Student: The target is the biofilm growth-associated repressor.

Target sequence: MAERIQKVVTVAHALAHPVRAQMVERLGEGPASVGDLAAPHALALPTIVRHLDVLADAGLVDTQKAGRVRTCTLNRAALGIVTDWLDHQRLIWEARTDRLEAFLQEDKGNE

Starting minibinder: MSDAARRRALRRLDDMTDDIIDIIEENPEIPVDPDQLEREIIEEFREPIAEMSEDQLAEFRRAVEKSMRRIRRVLAS

Co-folded model of the target and the binder:
Amino acid sequence: MAERIQKVVTVAHALAHPVRAQMVERLGEGPASVGDLAAPHALALPTIVRHLDVLADAGLVDTQKAGRVRTCTLNRAALGIVTDWLDHQRLIWEARTDRLEAFLQEDKGNE
Amino acid sequence: MSDAARRRALRRLDDMTDDIIDIIEENPEIPVDPDQLEREIIEEFREPIAEMSEDQLAEFRRAVEKSMRRIRRVLAS
Repeated sequence: MAERIQKVVTVAHALAHPVRAQMVERLGEGPASVGDLAAPHALALPTIVRHLDVLADAGLVDTQKAGRVRTCTLNRAALGIVTDWLDHQRLIWEARTDRLEAFLQEDKGNE
Repeated sequence: MSDAARRRALRRLDDMTDDIIDIIEENPEIPVDPDQLEREIIEEFREPIAEMSEDQLAEFRRAVEKSMRRIRRVLAS
């Protein structure tokens, strides 16, 4: 339970930047080189690399080198941790609302 | 700074250097001023630099010099 929440926070923190969100969107379309991910941004190279490091440390991006080309891919399992946690919270909220409504209708019927 | 934090900073510098070299090799049309790049690299380490002892700072400077020699070789090729 606490480990899952920490993973959720880590992934959410990694996504909380426009440049990193755009990198994740690009990787959602398929693999990309480090150069491909850097090219659309007007940021210093070390800044771009820092953003990629944040994504990799959170487990959102995997890299594999083939010769001189380094390819980045999206780790969908890491995104799934956040999605599953959010879905779970929604189901709990819906169940609490349903119980409250049933209680209120029962009181009215007993009048 | 602690020895573990020192090792993390040096490892981070090496990893950043590798990634910068990959970008330069994959995008030869991007103009790179190596003196400006060196300043930009150092700026990314502002927080750990503030915690370094004088000996640790001297070690870090040598590591940056090594990284810049690697980068300059790539730019010259």

Tutor: Every structure here is modelled, so each effect on binding is a prediction rather than a measurement.

Student: Would changing the binder's Ile41 to Tyr hurt binding?

Tutor: No, likely no real effect. Either side chain rests against target Pro46 from the second helix, and the larger ring finds no new partner. Ile41 stays.

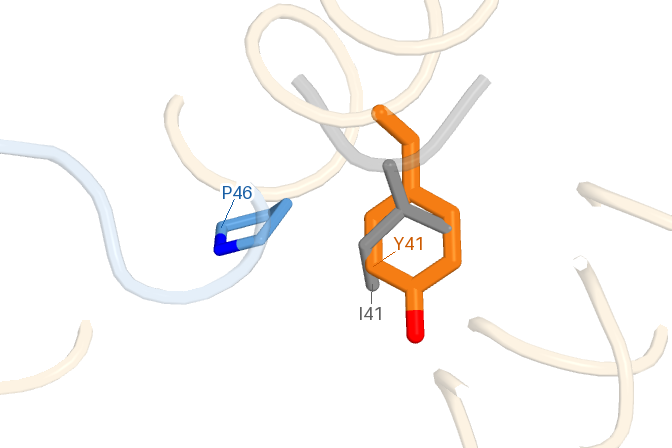
Ile41 to Tyr beside target Pro46, with the old side chain gray, the new one orange and target residues blue. Each close-up shows one of several predicted models, with close polar atoms joined by dashes; the text counts only contacts that most of the models share.

Student: With Glu25 to Gln, does the binder become less sticky?

Tutor: No, it is predicted to be equally sticky. Glu25, in the first helix, forms a salt bridge with target Arg68, which neutral Gln only grazes. That bridge seems dispensable, though Glu25 remains.

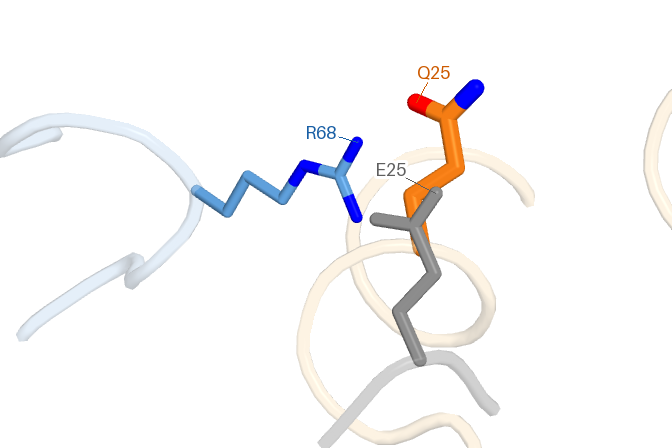
Glu25 to Gln near target Arg68.

Student: Does binding survive Ile23 to Arg plus Glu44 to Asn intact?

Tutor: No, predicted binding weakens sharply. Ile23 lay against target Val34 and Leu45, while Glu44 paired with target Arg50. The variant has no reliable placement. Adding charge at a hydrophobic patch or losing the salt bridge could each be responsible.

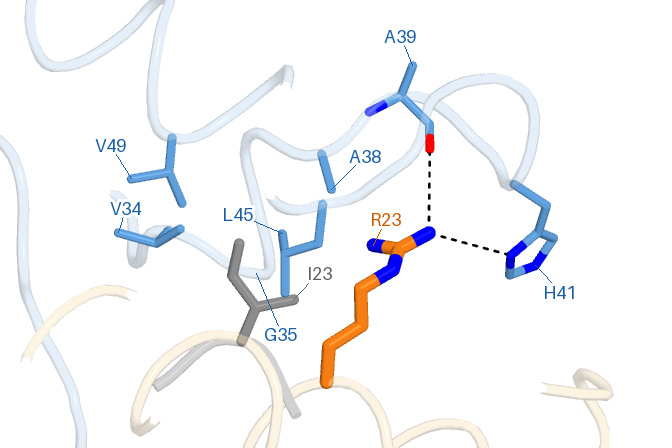
Ile23 to Arg near target Val34 and Leu45.

Student: Is Glu40 to Met an improvement?

Tutor: No, a predicted regression. Glu40, in the second helix, touches target Ala44 and Pro46. Met might seem suited to those nonpolar neighbours, yet the complex becomes uncertain, and the contacts don't explain why.

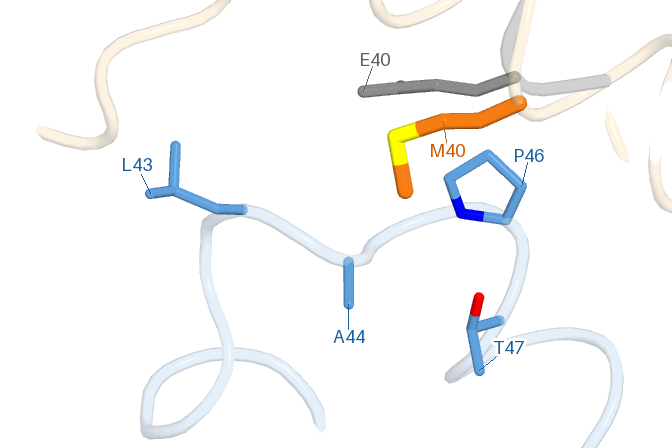
Glu40 to Met near target Ala44 and Pro46.

Student: How would Glu40 to Ala with Ile41 to Val change the interaction?

Tutor: It is expected to weaken it. Both smaller residues still reach target Pro46, but the contact with target Ala44 disappears. Thinner packing may be the cost, though neither edit is isolated.

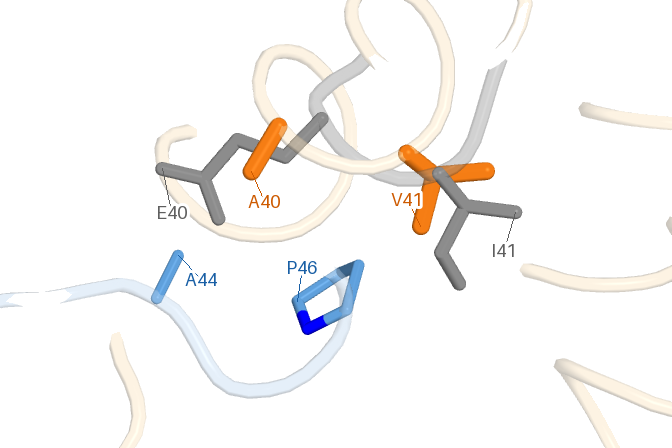
Glu40 to Ala and Ile41 to Val beside target Ala44 and Pro46.

Student: Would Glu26 to Lys with Leu37 to Phe hurt?

Tutor: Yes, it's predicted to hurt badly. Glu26 skimmed the target around Ser33 and Gly35, and Leu37 sat against target Pro46. No dependable binding position emerges, so I can't separate the charge reversal from the added bulk. The starting binder is still the best design so far.

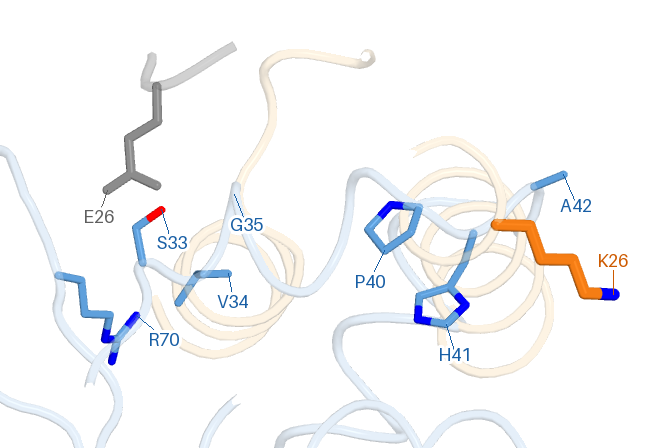
Glu26 to Lys, overlaid on the earlier pose, near target Ser33, Val34 and Gly35.

Student: Does Glu44 to Asp make the binder less sticky?

Tutor: No, it becomes stickier in the prediction. The shorter acid gives up a hydrogen bond to target Thr47 but keeps the Pro46 contact and Arg50 salt bridge. Elsewhere, binder Asp15 pairs with target Lys65, and binder Asp18 and Ile21 meet target Arg68, so the gain may be indirect. This becomes the best design so far.

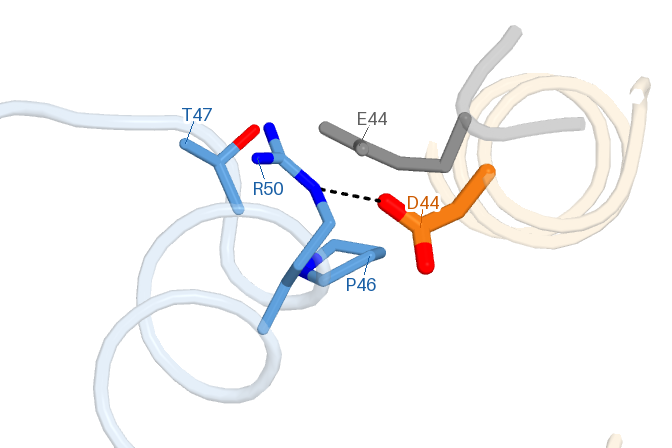
Glu44 to Asp beside target Pro46, Thr47 and Arg50.

Student: Does binding survive Ile30 to Arg plus Arg39 to Glu?

Tutor: Yes, and predicted binding improves greatly. Ile30, in a loop, had no lasting contact. Arg30 hydrogen-bonds to the backbone of target His41 and Leu43 and lies against target Leu45, which binder Leu37 now also touches. Arginine's long reach and hydrogen-bond donors suit exposed backbone oxygens. Position 39 has no steady contact either way, so Arg30 is the likelier cause, though not tested alone. Both edits carry forward.

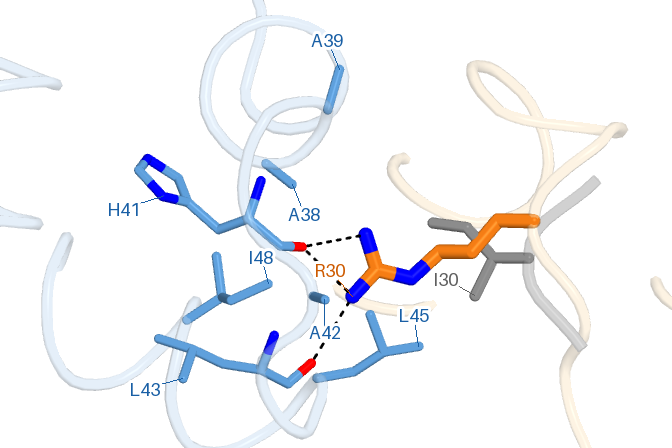
Ile30 to Arg near target His41, Leu43 and Leu45.

Student: Is returning Asp44 to Glu an improvement?

Tutor: No, predicted binding is neither better nor worse. Both acids touch target Pro46 and pair with Arg50, although binder Leu37 loses target Leu45. In this background, the charge seems to matter more than the length. Asp44 stays.

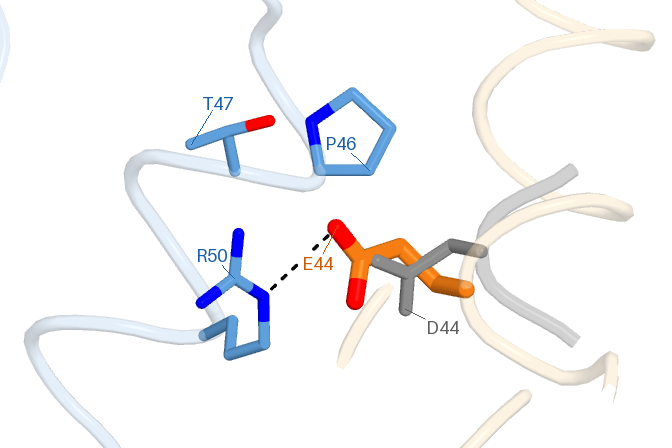
Asp44 to Glu beside target Pro46 and Arg50.

Student: How would Ile21 to Trp change the interaction?

Tutor: It likely wouldn't change it. Either first-helix residue leans on target Arg68, and binder Glu25 loses its salt bridge there with no evident net cost. Ile21 remains.

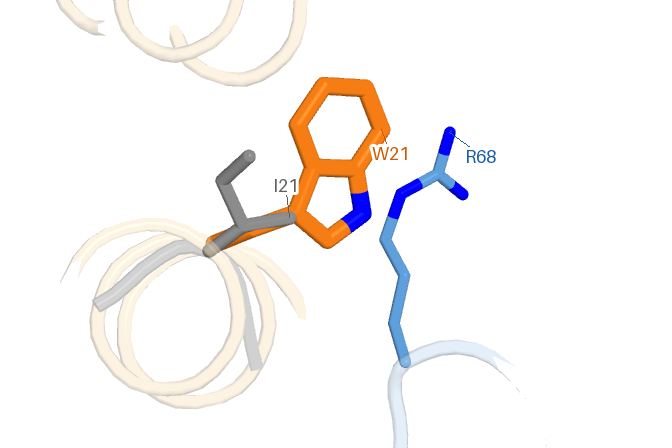
Ile21 to Trp beside target Arg68.

Student: Would Glu25 to Asp hurt?

Tutor: No, little effect is expected. The shorter acid loses the bridge to target Arg68, while binder Arg30 adds a backbone hydrogen bond to target Ala38. As with Gln, the bridge looks optional. The edit isn't adopted.

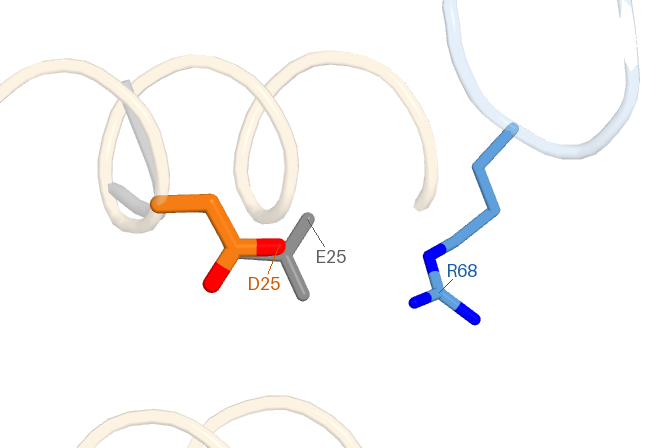
Glu25 to Asp near target Arg68.

Student: With Ile20 to Lys and Ile21 to His, is the binder less sticky?

Tutor: Yes, far less sticky by prediction. Ile20 covered target Leu45 and Pro46, and Ile21 touched target Arg68. The variant settles into no convincing position. Since position 21 tolerates Trp, I suspect the lysine's charge against a hydrophobic surface, but His could contribute.

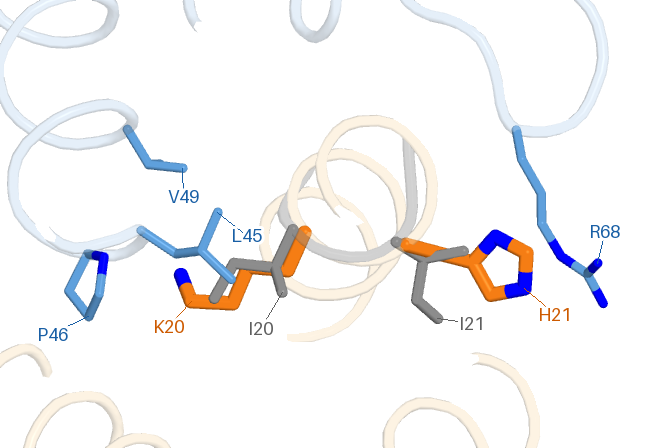
Ile20 to Lys and Ile21 to His near target Leu45, Pro46 and Arg68.

Student: Does binding survive Glu26 to Ser?

Tutor: Yes, and it is predicted to improve. By now Glu26, ending the first helix, hydrogen-bonds to target Ser33 but sits near the negative target Asp36. Ser keeps only the contact with target Gly35. Relieving repulsion with a small residue may outweigh the lost bond. Lys also removed the acid, but was bulkier and came with another edit. Ser26 joins the best design so far.

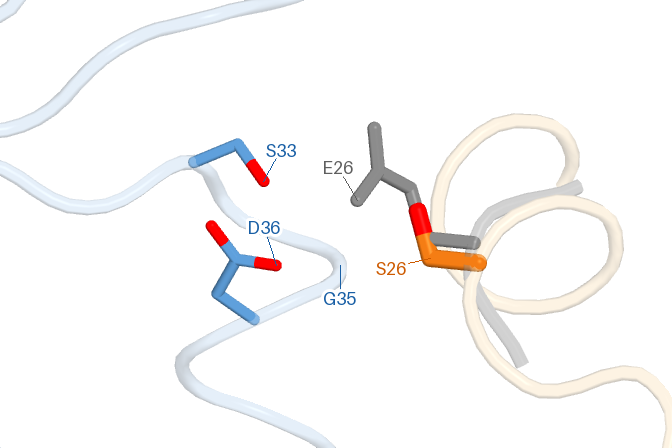
Glu26 to Ser near target Ser33, Gly35 and Asp36.

Student: Is Asp15 to Ser with Ile23 to Glu an improvement?

Tutor: No, a large predicted regression. Ser15 cannot keep the salt bridge to target Lys65. Glu23 gains a backbone hydrogen bond to target Gly35, but loses Ala38 and places a charge against Val34 and Leu45. The binder shifts, and its Asp22 replaces Asp18 at Lys65. Both variants with a charged position 23 fare poorly, suggesting it needs a hydrophobic residue, though each has a second edit.

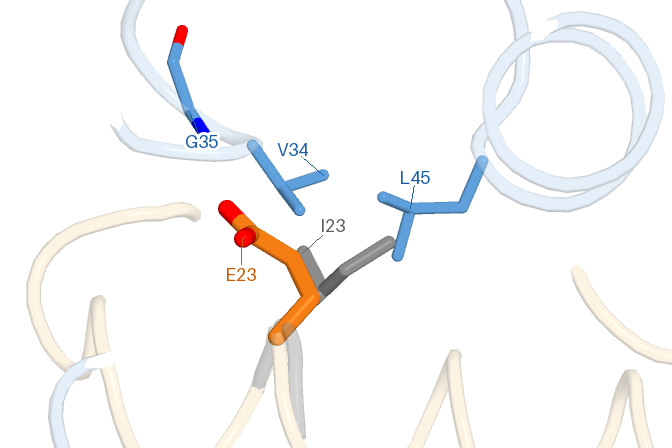
Ile23 to Glu near target Val34, Gly35 and Leu45, with the old binder overlaid on the new pose.

Student: How would Asp19 to Phe change the interaction?

Tutor: It would weaken it, according to the prediction. Phe keeps the first helix's contacts with target Val34 and Val49 and adds Leu52, but cannot form a salt bridge with target Arg70. Binder Asp18 takes over that pairing, and both it and Asp15 lose target Lys65. Extra packing apparently doesn't repay the disrupted charge network.

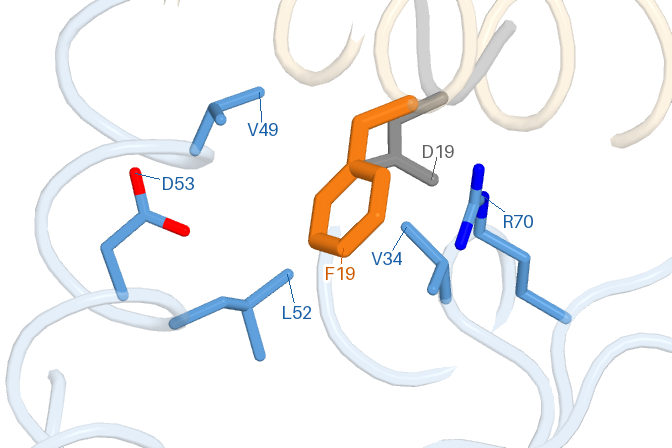
Asp19 to Phe among target Val34, Val49, Leu52 and Arg70.

Student: Would changing the binder's own Arg70 to Ala hurt?

Tutor: No, likely no real effect. This third-helix arginine lies near the positive target Arg68, whereas Ala has no lasting contact. Any repulsion seems minor, and the arginine stays.

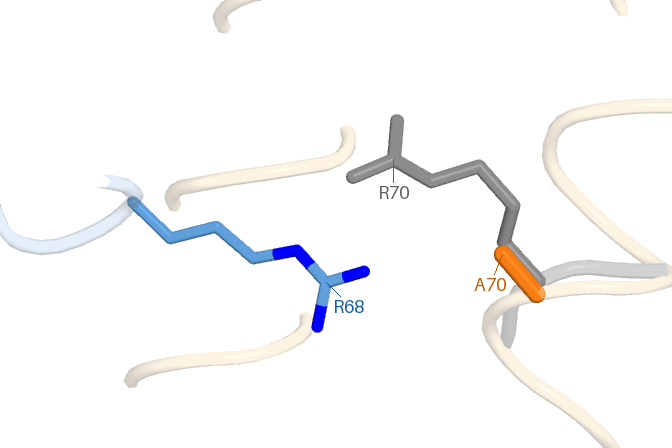
Binder Arg70 to Ala near target Arg68.

Student: With Ser26 in place, does Asp44 to Glu make the binder less sticky?

Tutor: No, predicted stickiness is again about equal. Either acid keeps target Pro46 and the Arg50 salt bridge, so Asp's earlier advantage seems to depend on context. Asp44 is retained.

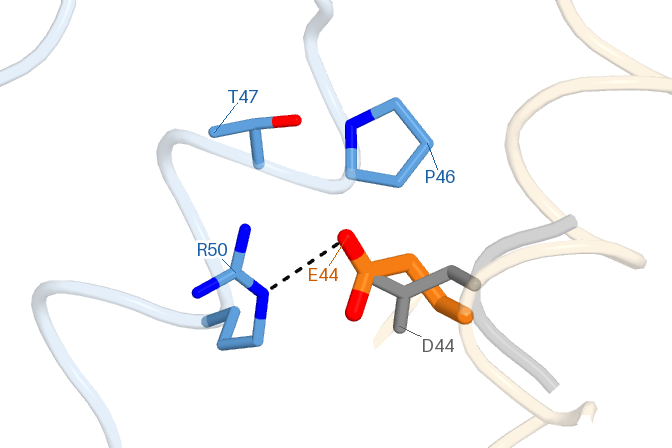
Asp44 to Glu near target Pro46, Thr47 and Arg50.

Student: Does binding survive Arg30 to Ser plus Glu40 to Arg?

Tutor: No, predicted binding drops steeply. Ser30 loses the backbone hydrogen bonds to target Ala38, His41 and Leu43, along with the Leu45 contact. Arg40 still touches target Ala44 and Pro46. That points toward the loss of Arg30, but other variants replacing Glu40 also suffer, so both may matter.

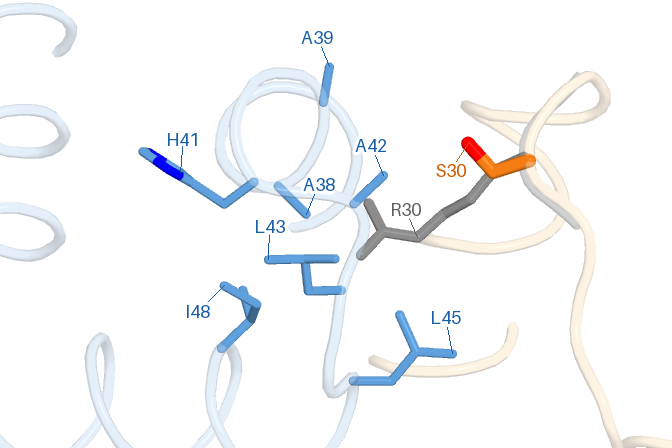
Arg30 to Ser near target Ala38, His41, Leu43 and Leu45.

Student: Which design is best overall?

Tutor: The one combining Glu26 to Ser, Ile30 to Arg, Arg39 to Glu and Glu44 to Asp. It is predicted to bind far better than the start, with a confidently modelled interface.

Final sequence: MSDAARRRALRRLDDMTDDIIDIIESNPERPVDPDQLEEEIIEDFREPIAEMSEDQLAEFRRAVEKSMRRIRRVLAS

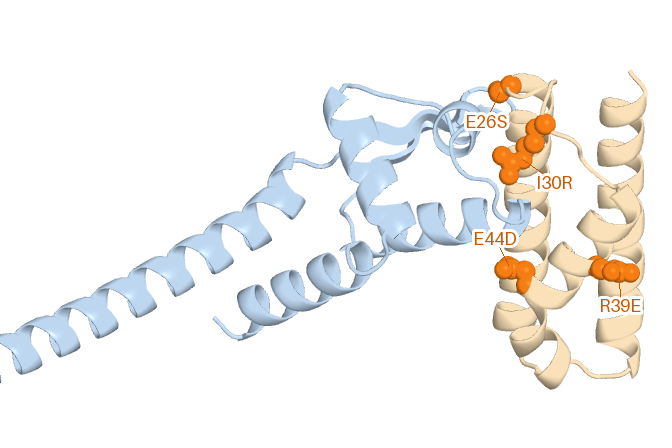
The final complex, with the target pale blue, the binder pale orange and side chains that differ from the start as orange spheres.

Student: What does this target want from a binder?

Tutor: The predictions favor hydrophobic side chains at binder positions 16, 20, 23 and 37, covering target Val34, Leu45, Pro46 and Val49. Around them, they favor acids: Asp15 and Asp18 for target Lys65, Asp19 for target Arg70, and Asp or Glu at 44 for target Arg50. They also favor binder Arg30 reaching the target backbone at Ala38, His41 and Leu43, a small neutral residue at 26, and Glu kept at 40.

Binder positions 21, 25, 41 and 70 show some latitude. The predictions argue against charges at 20 or 23, though that evidence comes from paired edits, and against an acid beside target Asp36 or trading Asp19's salt bridge for hydrophobic bulk.